# Side-chain swaps in a minibinder against Asuc_1002

The target is the UPF0319 protein Asuc_1002 from Actinobacillus succinogenes. Its site combines a hydrophobic patch formed by a helix and nearby loops with an exposed strand edge flanked by charged residues.

Target sequence: GMVTGSSNIDFLAVDGQKANRSLLKETRSFNINDTHTHQVVVRVSELIREGSDRTLFESDPIVVTFQGSTEDIRISAPRLTNEREANNFKANPKITVKTVSGAEIASKQDYLKQEGFLPGVNLEENLSNYNQSGATASVAGFATASMPATVGTVQNGKVKKGKVTVQGENAAEQMLQYWYQQADKETQERFLNWVKTQK

Starting binder, 86 residues: NPPIMNFNLSSLRGKSPIVQLVGFDMALRLLRVALRDREEAGDDDAILIIDITIRVDDDDGGKRIVTVVFKYANGRVDKYIARQYL

Backbone model:
């Protein structure tokens, strides 16, 4: 069945692999067709009230491991509207996994530690390490035992694992390199085609 | 007619490359959530954003503050903030 997230949940990874996304939208649904163990990495994002300001709250990535179902599944987090609610969630995150018929699916949940200076840069590597660790929500079968050469960062023509390093004479060039490296393959191809039509 | 959206990134000019990368990444994440919330509210007049201004203030008290201002076709203005502790 289809797995769908509540409006405040984005799927960052499914079964050990980075989820597809557009620049302004994240993956919010995907299909599973079996009852085996599945794993997602989610982020809860809200605009909360802090005094007179509207401020972005983003959770750390949360690994959620659950038993699959042939029914549709909804994964949800509580709505957060203020700093107190956001802090309470950060301290004790709770993600709910239910079939659409209302049956709760037991899950194991854990924060995924992030490395690097930008959120999400090393997601697949960090998740693979997490899945090899034996931690609460780990699934060894989703760890990449033999990873292809990691496309991480480029520094002076060298790939540097786990960090984003850009080359370039100025900030605009560096920002182009950064965003190109973050995009999925389809987006990269569209961007390169667009570039070819610019003069 | 496709919507016209303008980005004003002038506050990033002259800042270090890392500040520009981090600030812009924070701004895009903030923009994504703001657009999601507007869409869910069903505010058709407010969906058409015509100007986006991004401001990054750095290192005051160990914080990076990103401010994103949306100007809408109907004259509405929204301000959103993201913080990163350094």
């Amino acid at each position: 069945g289809m797995v769908t997230g509540s409006s405040n949940i984005d799927f960052l990874a499914v079964d050990g692999q980075k989820a597809n996304r557009s620049l302004l939208k994240e993956t919010r649904s995907f299909n599973i067709n079996d009852t085996h163990t599945h794993q997602v990495v989610v982020r809860v994002s809200e605009l909360i009230r802090e005094g007179s300001d509207r401020t972005l709250f983003e959770s750390d990535p949360i690994v959620v491991t659950f038993q699959g179902s042939t029914e549709d599944i909804r994964i949800s987090a509580p709505r957060l509207t203020n700093e107190r609610e956001a802090n309470n969630f950060k301290a004790n995150p709770k993600i709910t996994v239910k079939t659409v018929s209302g049956a709760e699916i037991a899950s194991k949940q854990d924060y995924l530690k992030q490395e690097g200076f930008l959120p999400g840069v090393n997601l697949e590597e960090n998740l693979s390490n997490y899945n090899q660790s034996g931690a609460t929500a780990s699934v060894a079968g989703f760890a990449t035992a033999s990873m292809p050469a990691t496309v991480g960062t480029v520094q002076n023509g060298k790939v540097k694992k786990g960090k984003v390093t850009v080359q370039g004479e100025n900030a605009a060039e560096q920002m182009l390199q950064y965003w190109y490296q973050q995009a999925d393959k389809e987006t990269q191809e569209r961007f390169l085609n667009w570039v070819k039509t610019q003069k | 007619n496709p919507p016209i959206m303008n980005f004003n990134l002038s506050s990033l000019r002259g800042k270090s490359p890392i500040v520009q990368l981090v600030g812009f990444d924070m701004a895009l994440r903030l923009l994504r959530v703001a657009l999601r919330d507007r869409e869910e509210a069903g505010d058709d007049d407010a969906i058409l954003i015509i100007d986006i201004t991004i401001r990054v203030d750095d290192d005051d008290g160990g914080k990076r503050i990103v401010t994103v201002v949306f100007k809408y076709a109907n004259g509405r203005v929204d301000k959103y903030i993201a913080r990163q502790y350094l």

The binder's first helix runs from target Met175 and Trp179 past Leu23 and Leu24 to Ser7. Its fourth strand pairs with the backbone of target Arg54 and Leu56.

All structures and shifts in binding are computed, with no measurement to confirm them. Each variant is built on the reference, the best design so far, and compared with it. Swapped residues belong to the binder, and their contact partners to the target.

## p.Tyr80Phe

Tyr80, on the pairing strand, rests against target Leu47 and Arg54. Removing its hydroxyl leaves predicted binding about the same. Phenylalanine keeps both contacts, so the ring probably suffices here.

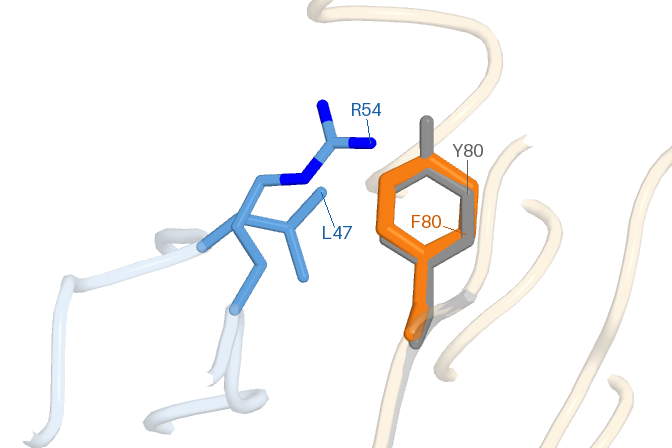
The p.Tyr80Phe swap, with the old side chain gray, the new one orange, and target Leu47 and Arg54 blue. Each close-up shows one of several predicted models, with close polar atoms joined by dashes; a bond that most other predictions lack is treated as absent in the text.

## p.Phe24Ile, p.Arg29Phe, p.Val33Tyr and p.Ile81Arg

On the helix, Phe24 touches target Met175 and Trp179, Arg29 forms a salt bridge with Glu58, and Val33 meets Glu46, Leu47 and Leu56. Ile81 pairs with the target strand. Together, the swaps are predicted to weaken binding greatly. No reliable complex emerges, so crowding at position 33 and a lost salt bridge are only possible causes.

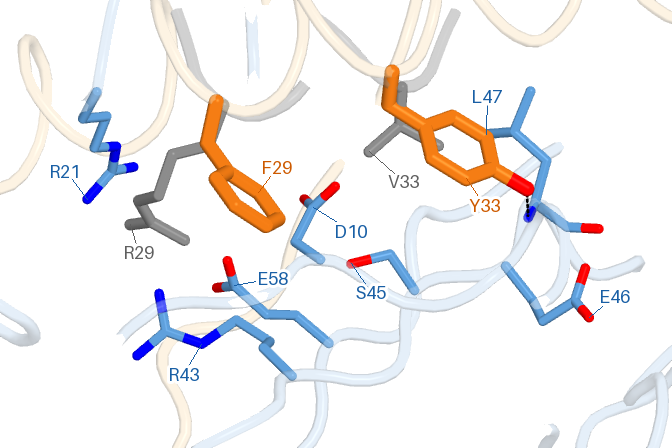
The p.Val33Tyr and p.Arg29Phe swaps, with target Glu46, Leu47 and Glu58.

## p.Asp37Arg and p.Val77Ile

Helix residue Asp37 touches target Leu47, while strand residue Val77 has no lasting partner. The variant is about as likely to bind, by the model. In a shifted pose, Arg37 hydrogen-bonds to Ser7 and Ser45 and pairs with Glu46, though repulsion from target Arg79 may offset this.

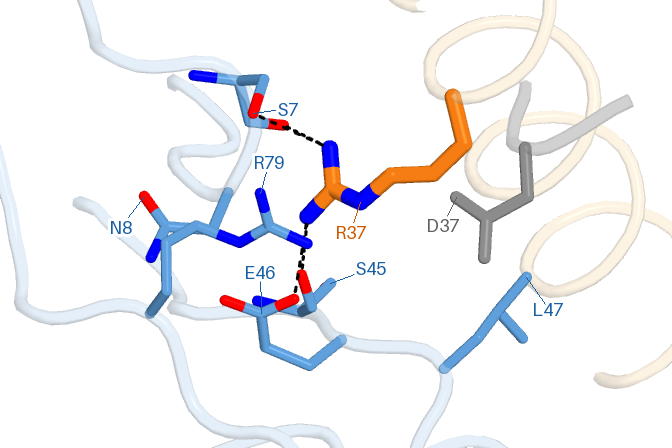
The p.Asp37Arg swap among target Ser7, Ser45, Glu46 and Arg79.

## p.Arg36Thr

From the helix, Arg36 hydrogen-bonds to the backbone of target Ser7 and Ser45. Threonine is roughly equivalent by the score. The binder shifts and Thr36 bonds to Glu26 and Arg28, perhaps trading one polar attachment for another.

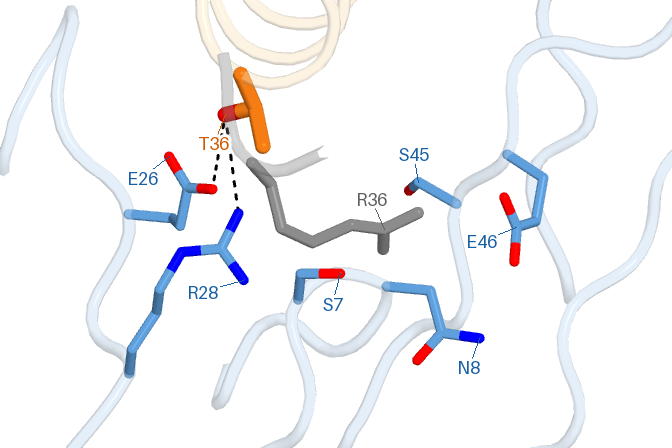
The p.Arg36Thr swap, with target Ser7, Glu26, Arg28 and Ser45.

## p.Leu21Phe and p.Asp25Tyr

Early in the helix, Leu21 lies against target Met175 and Tyr178, and Asp25 against Leu118. Predicted binding hardly moves. Phe21 adds Leu118 and Trp179, and Tyr25 meets Pro119, but binder Val22 loses its hydrophobic contacts, which may cancel any benefit.

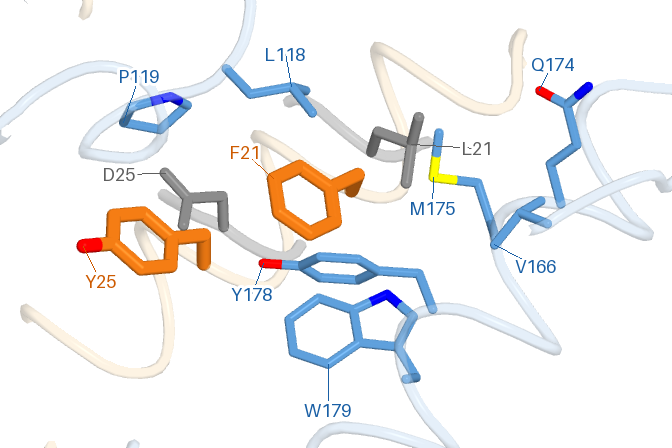
The p.Leu21Phe and p.Asp25Tyr swaps near target Leu118, Pro119, Met175 and Trp179.

## p.Gln20Arg, p.Phe24Ile, p.Leu28Phe and p.Asp37Arg

Along the helix, Gln20 grazes target Ala171 and Met175, Phe24 meets Met175 and Trp179, Leu28 spans Leu23 and Trp179, and Asp37 touches Leu47. The score shows no clear change. Arg20 reaches Ala171 and Arg37 pairs with Glu46, while Ile24 keeps only Trp179 and Phe28 only Leu23. Polar gains may balance thinner packing.

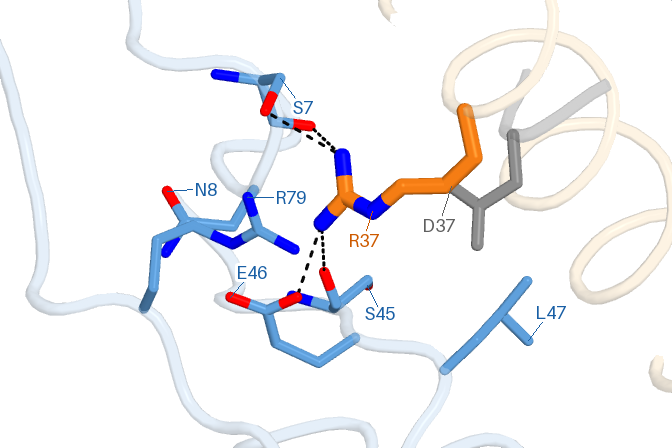
The p.Asp37Arg swap beside target Ser7, Ser45 and Glu46.

## p.Val22Ile, p.Phe24Ile, p.Val33Phe and p.Lys79Tyr

Val22 contacts target Phe117 and Leu118, Phe24 meets Met175 and Trp179, and Val33 sits against Glu46, Leu47 and Leu56. On the strand, Lys79 skims Asp53 and Arg54. This variant is far less likely to bind, by the model, and cannot be placed with confidence. An aromatic ring at position 33 is again a suspect, though never tested alone.

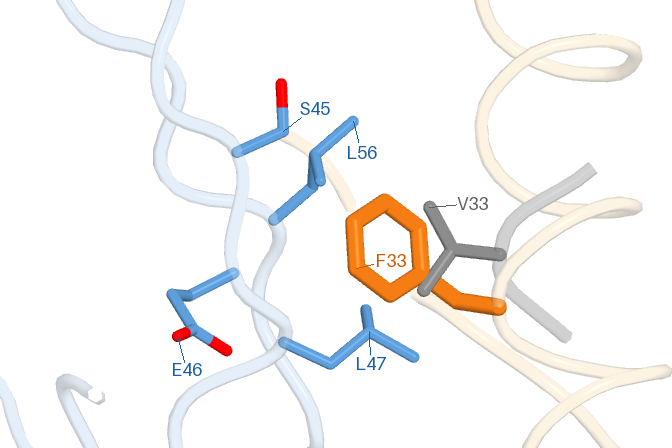
The p.Val33Phe swap near target Leu47 and Leu56, with the old binder laid onto the new pose.

## p.Gln20Tyr

The reference is still the starting design, where Gln20 only brushes target Ala171 and Met175. Tyrosine is predicted to strengthen binding, and this variant becomes the reference. The ring makes equally faint contact, so local packing does not explain the gain. Elsewhere, binder Asp37 acquires a salt bridge with target Arg54.

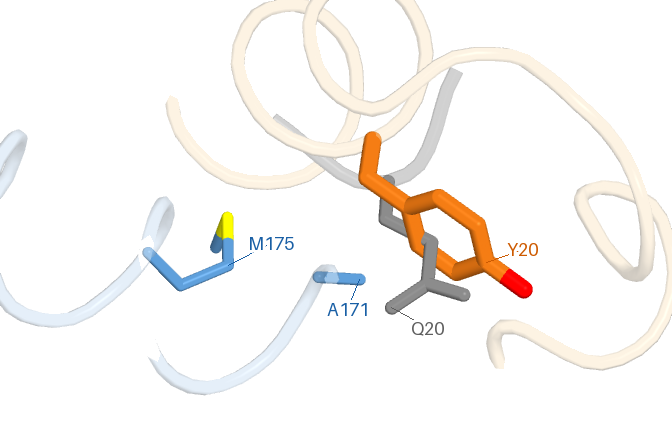
The p.Gln20Tyr swap, with target Ala171 and Met175.

## p.Arg32Phe

In mid-helix, Arg32 lies along target Leu23 and Leu24 and hydrogen-bonds to the Leu23 backbone. The swap is predicted to impair binding severely. Phe32 touches Leu23 and Glu26, while binder Asp25 and Leu28 lose Trp179. The ring cannot donate a hydrogen bond and probably suits the acidic Glu26 poorly.

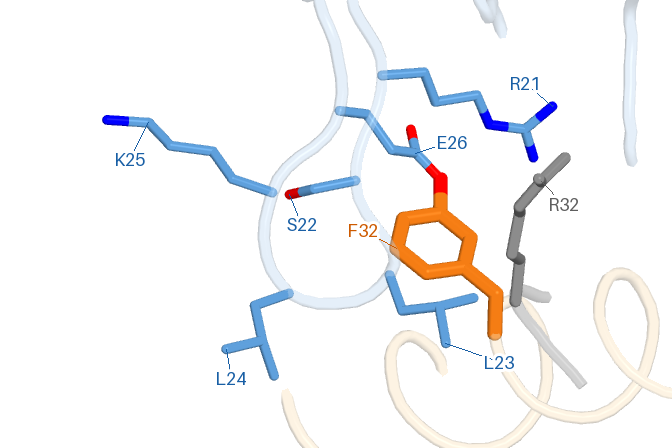
The p.Arg32Phe swap against target Leu23, Leu24 and Glu26.

## p.Leu28Phe and p.Lys79Arg

Leu28 contacts target Leu23 and Trp179, while Lys79 scarcely reaches Arg54. The pair is superior by the score and joins Tyr20 in the reference. Phe28 spans Leu24 and Trp179, and binder Arg79 gains a salt bridge with Asp53 and a backbone hydrogen bond with Arg54. Either fuller packing or firmer strand pairing could be responsible.

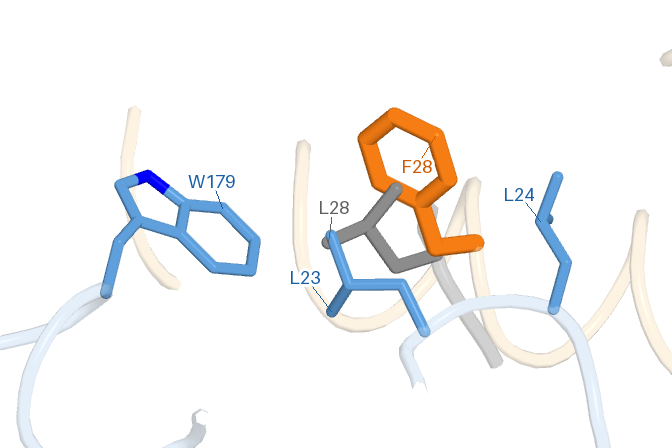
The p.Leu28Phe swap among target Leu23, Leu24 and Trp179.

## p.Phe24Ile and p.Asp37Arg

Phe24 rests on target Met175 and Trp179, while Asp37 touches Leu47 and pairs with Arg54. These swaps are predicted to weaken binding. Ile24 keeps both partners, but Arg37 exchanges its own for Ser7, Ser45 and Glu46, close to target Arg79. Repulsion may contribute, as may binder Phe28 losing target Leu24.

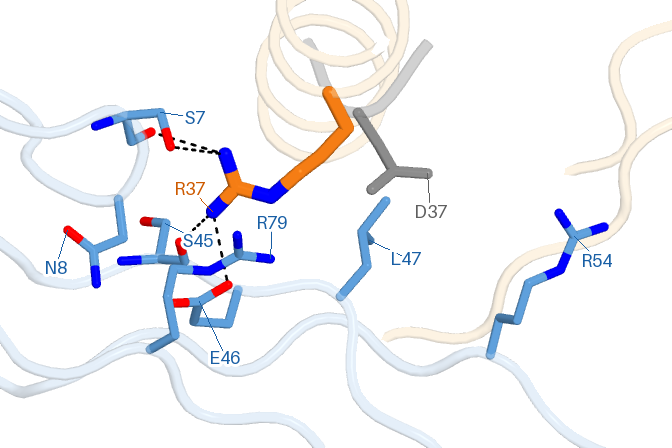
The p.Asp37Arg swap, with target Ser7, Glu46, Arg54 and Arg79.

## p.Tyr20Gln, p.Phe24Ile, p.Asp37Arg and p.Gly62Pro

Tyr20 now leans on target Met175, Phe24 on Met175 and Trp179, and Asp37 engages Leu47 and Arg54. Loop residue Gly62 has no steady partner. The combination is predicted to improve binding slightly and becomes the reference.

Gln20 and Ile24 preserve those contacts, and Arg37 pairs with Glu46 while staying on Leu47, clear of target Arg79. Since the middle two swaps alone are unfavorable, the difference lies with Gln20, Pro62 or both. Proline makes no lasting contact but might stiffen its loop.

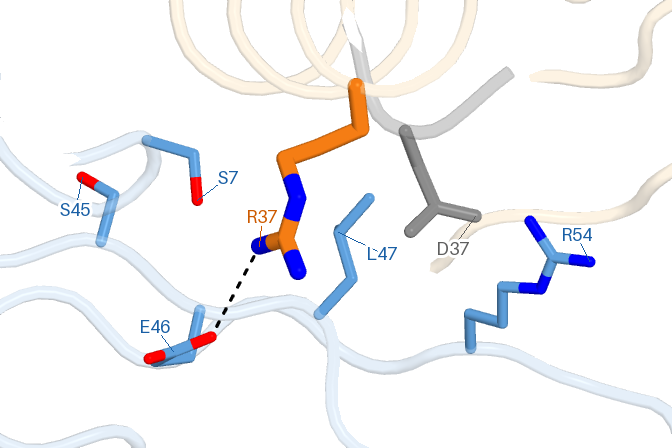
The p.Asp37Arg swap near target Glu46, Leu47 and Arg54.

## p.Leu21Gln

Leu21 nestles against target Met175 and Tyr178. With glutamine, predicted binding is essentially unchanged. A new hydrogen bond to Tyr178 may compensate for losing Met175.

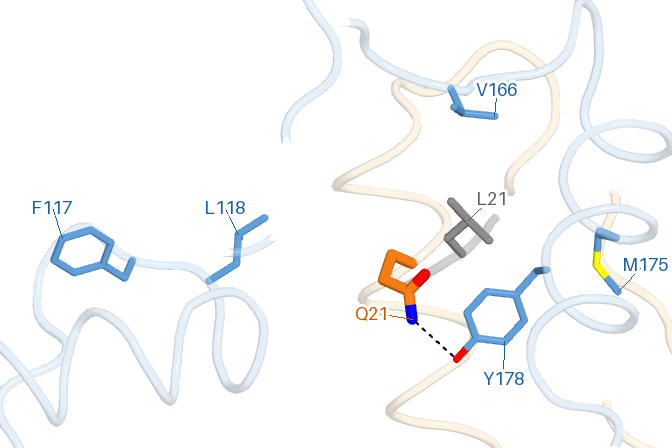
The p.Leu21Gln swap beside target Met175 and Tyr178.

## p.Ala34Arg

Helix residue Ala34 is barely within reach of target Leu47. Arginine makes the design less likely to bind, by the model. It contacts Leu47, but the pose shifts and binder Gln20 and Leu21 leave Met175, suggesting that the long side chain does not fit the original arrangement.

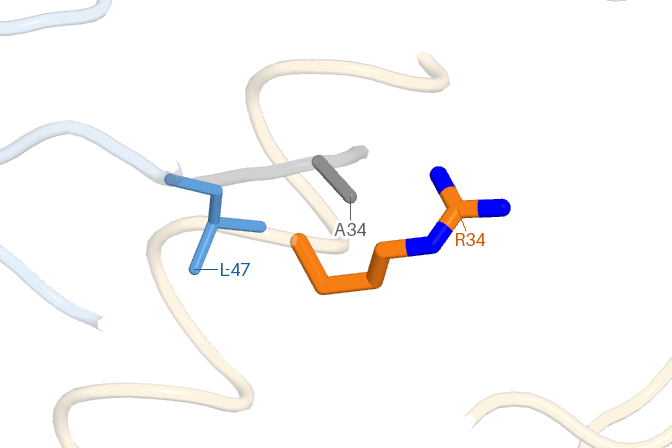
The p.Ala34Arg swap next to target Leu47.

## p.Leu30Trp, p.Arg37Met, p.Glu40Arg and p.Tyr80Asp

On the helix, Leu30 touches target Leu56, while Arg37 and Glu40 pair with Glu46 and Arg28, respectively. Tyr80 covers Leu47 and Arg54. The variant is far inferior by the score. The pose moves, with Trp30 spreading onto Leu47 and Arg54, Asp80 pairing with Arg54, and Arg40 approaching target Arg79. Added bulk and the loss of both original salt bridges are plausible causes that cannot be separated.

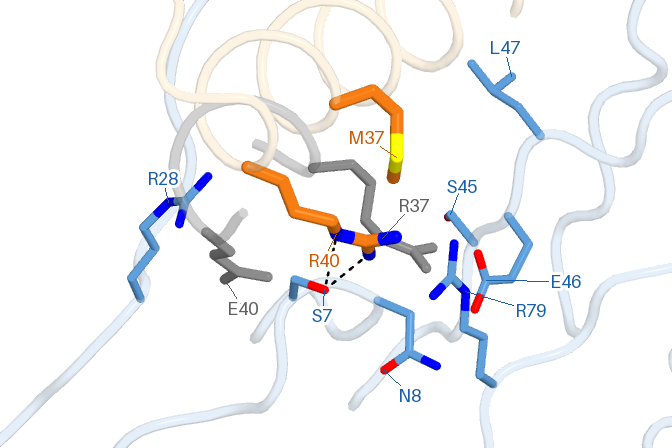
The p.Arg37Met and p.Glu40Arg swaps, with target Ser7, Arg28, Glu46 and Arg79.

## p.Ile18Leu and p.Phe28Ile

Near the helix's start, Ile18 touches target Phe117, while Phe28 meets Leu23, Leu24 and Trp179. The variant is about level by the score and is not kept. Leu18 retains Phe117, whereas Ile28 only grazes the leucines. Binder Asp25 picks up Trp179, possibly making up for the missing ring.

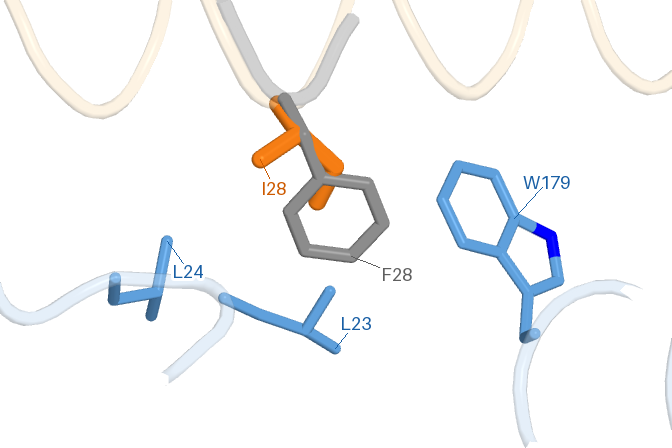
The p.Phe28Ile swap, with target Leu23, Leu24 and Trp179.

## The best design and what the target wants

The best design carries p.Phe24Ile, p.Leu28Phe, p.Asp37Arg, p.Gly62Pro and p.Lys79Arg, with position 20 back to glutamine. It is far more likely to bind than the start, by the model, and its interface is confidently predicted.

Final sequence: NPPIMNFNLSSLRGKSPIVQLVGIDMAFRLLRVALRRREEAGDDDAILIIDITIRVDDDDGPKRIVTVVFKYANGRVDRYIARQYL

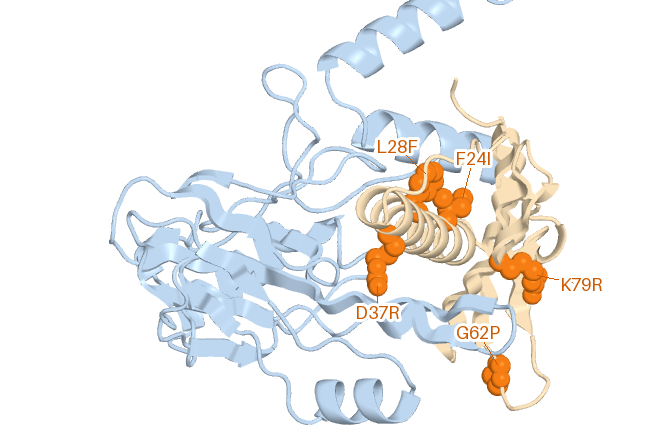
The whole final complex, with the target pale blue, the binder pale orange and side chains that differ from the start as orange spheres.

The predictions favor a helix with mostly hydrophobic side chains at binder positions 18, 21, 22, 24 and 28, covering target Phe117, Leu118, Met175, Tyr178 and Trp179. This patch tolerates several shapes, and even glutamine at 21. Further along, they favor arginine at 32 against the target's Leu23 loop, and compact nonpolar residues at 30, 33 and 34 facing Leu47 and Leu56.

In the preferred model, binder positions 79 to 81 pair with the target strand, with an aromatic ring at 80. Complementary charges surround this core: binder Arg29 meets target Glu58, Arg37 meets Glu46, Glu40 meets Arg28, and Arg79 meets Asp53. The value of Arg37 appears to depend on the accompanying swaps.

The predictions argue most directly against phenylalanine at 32 and arginine at 34. Aromatic residues at 30 or 33 and disrupted charge pairs also look risky, although that evidence comes only from combined swaps.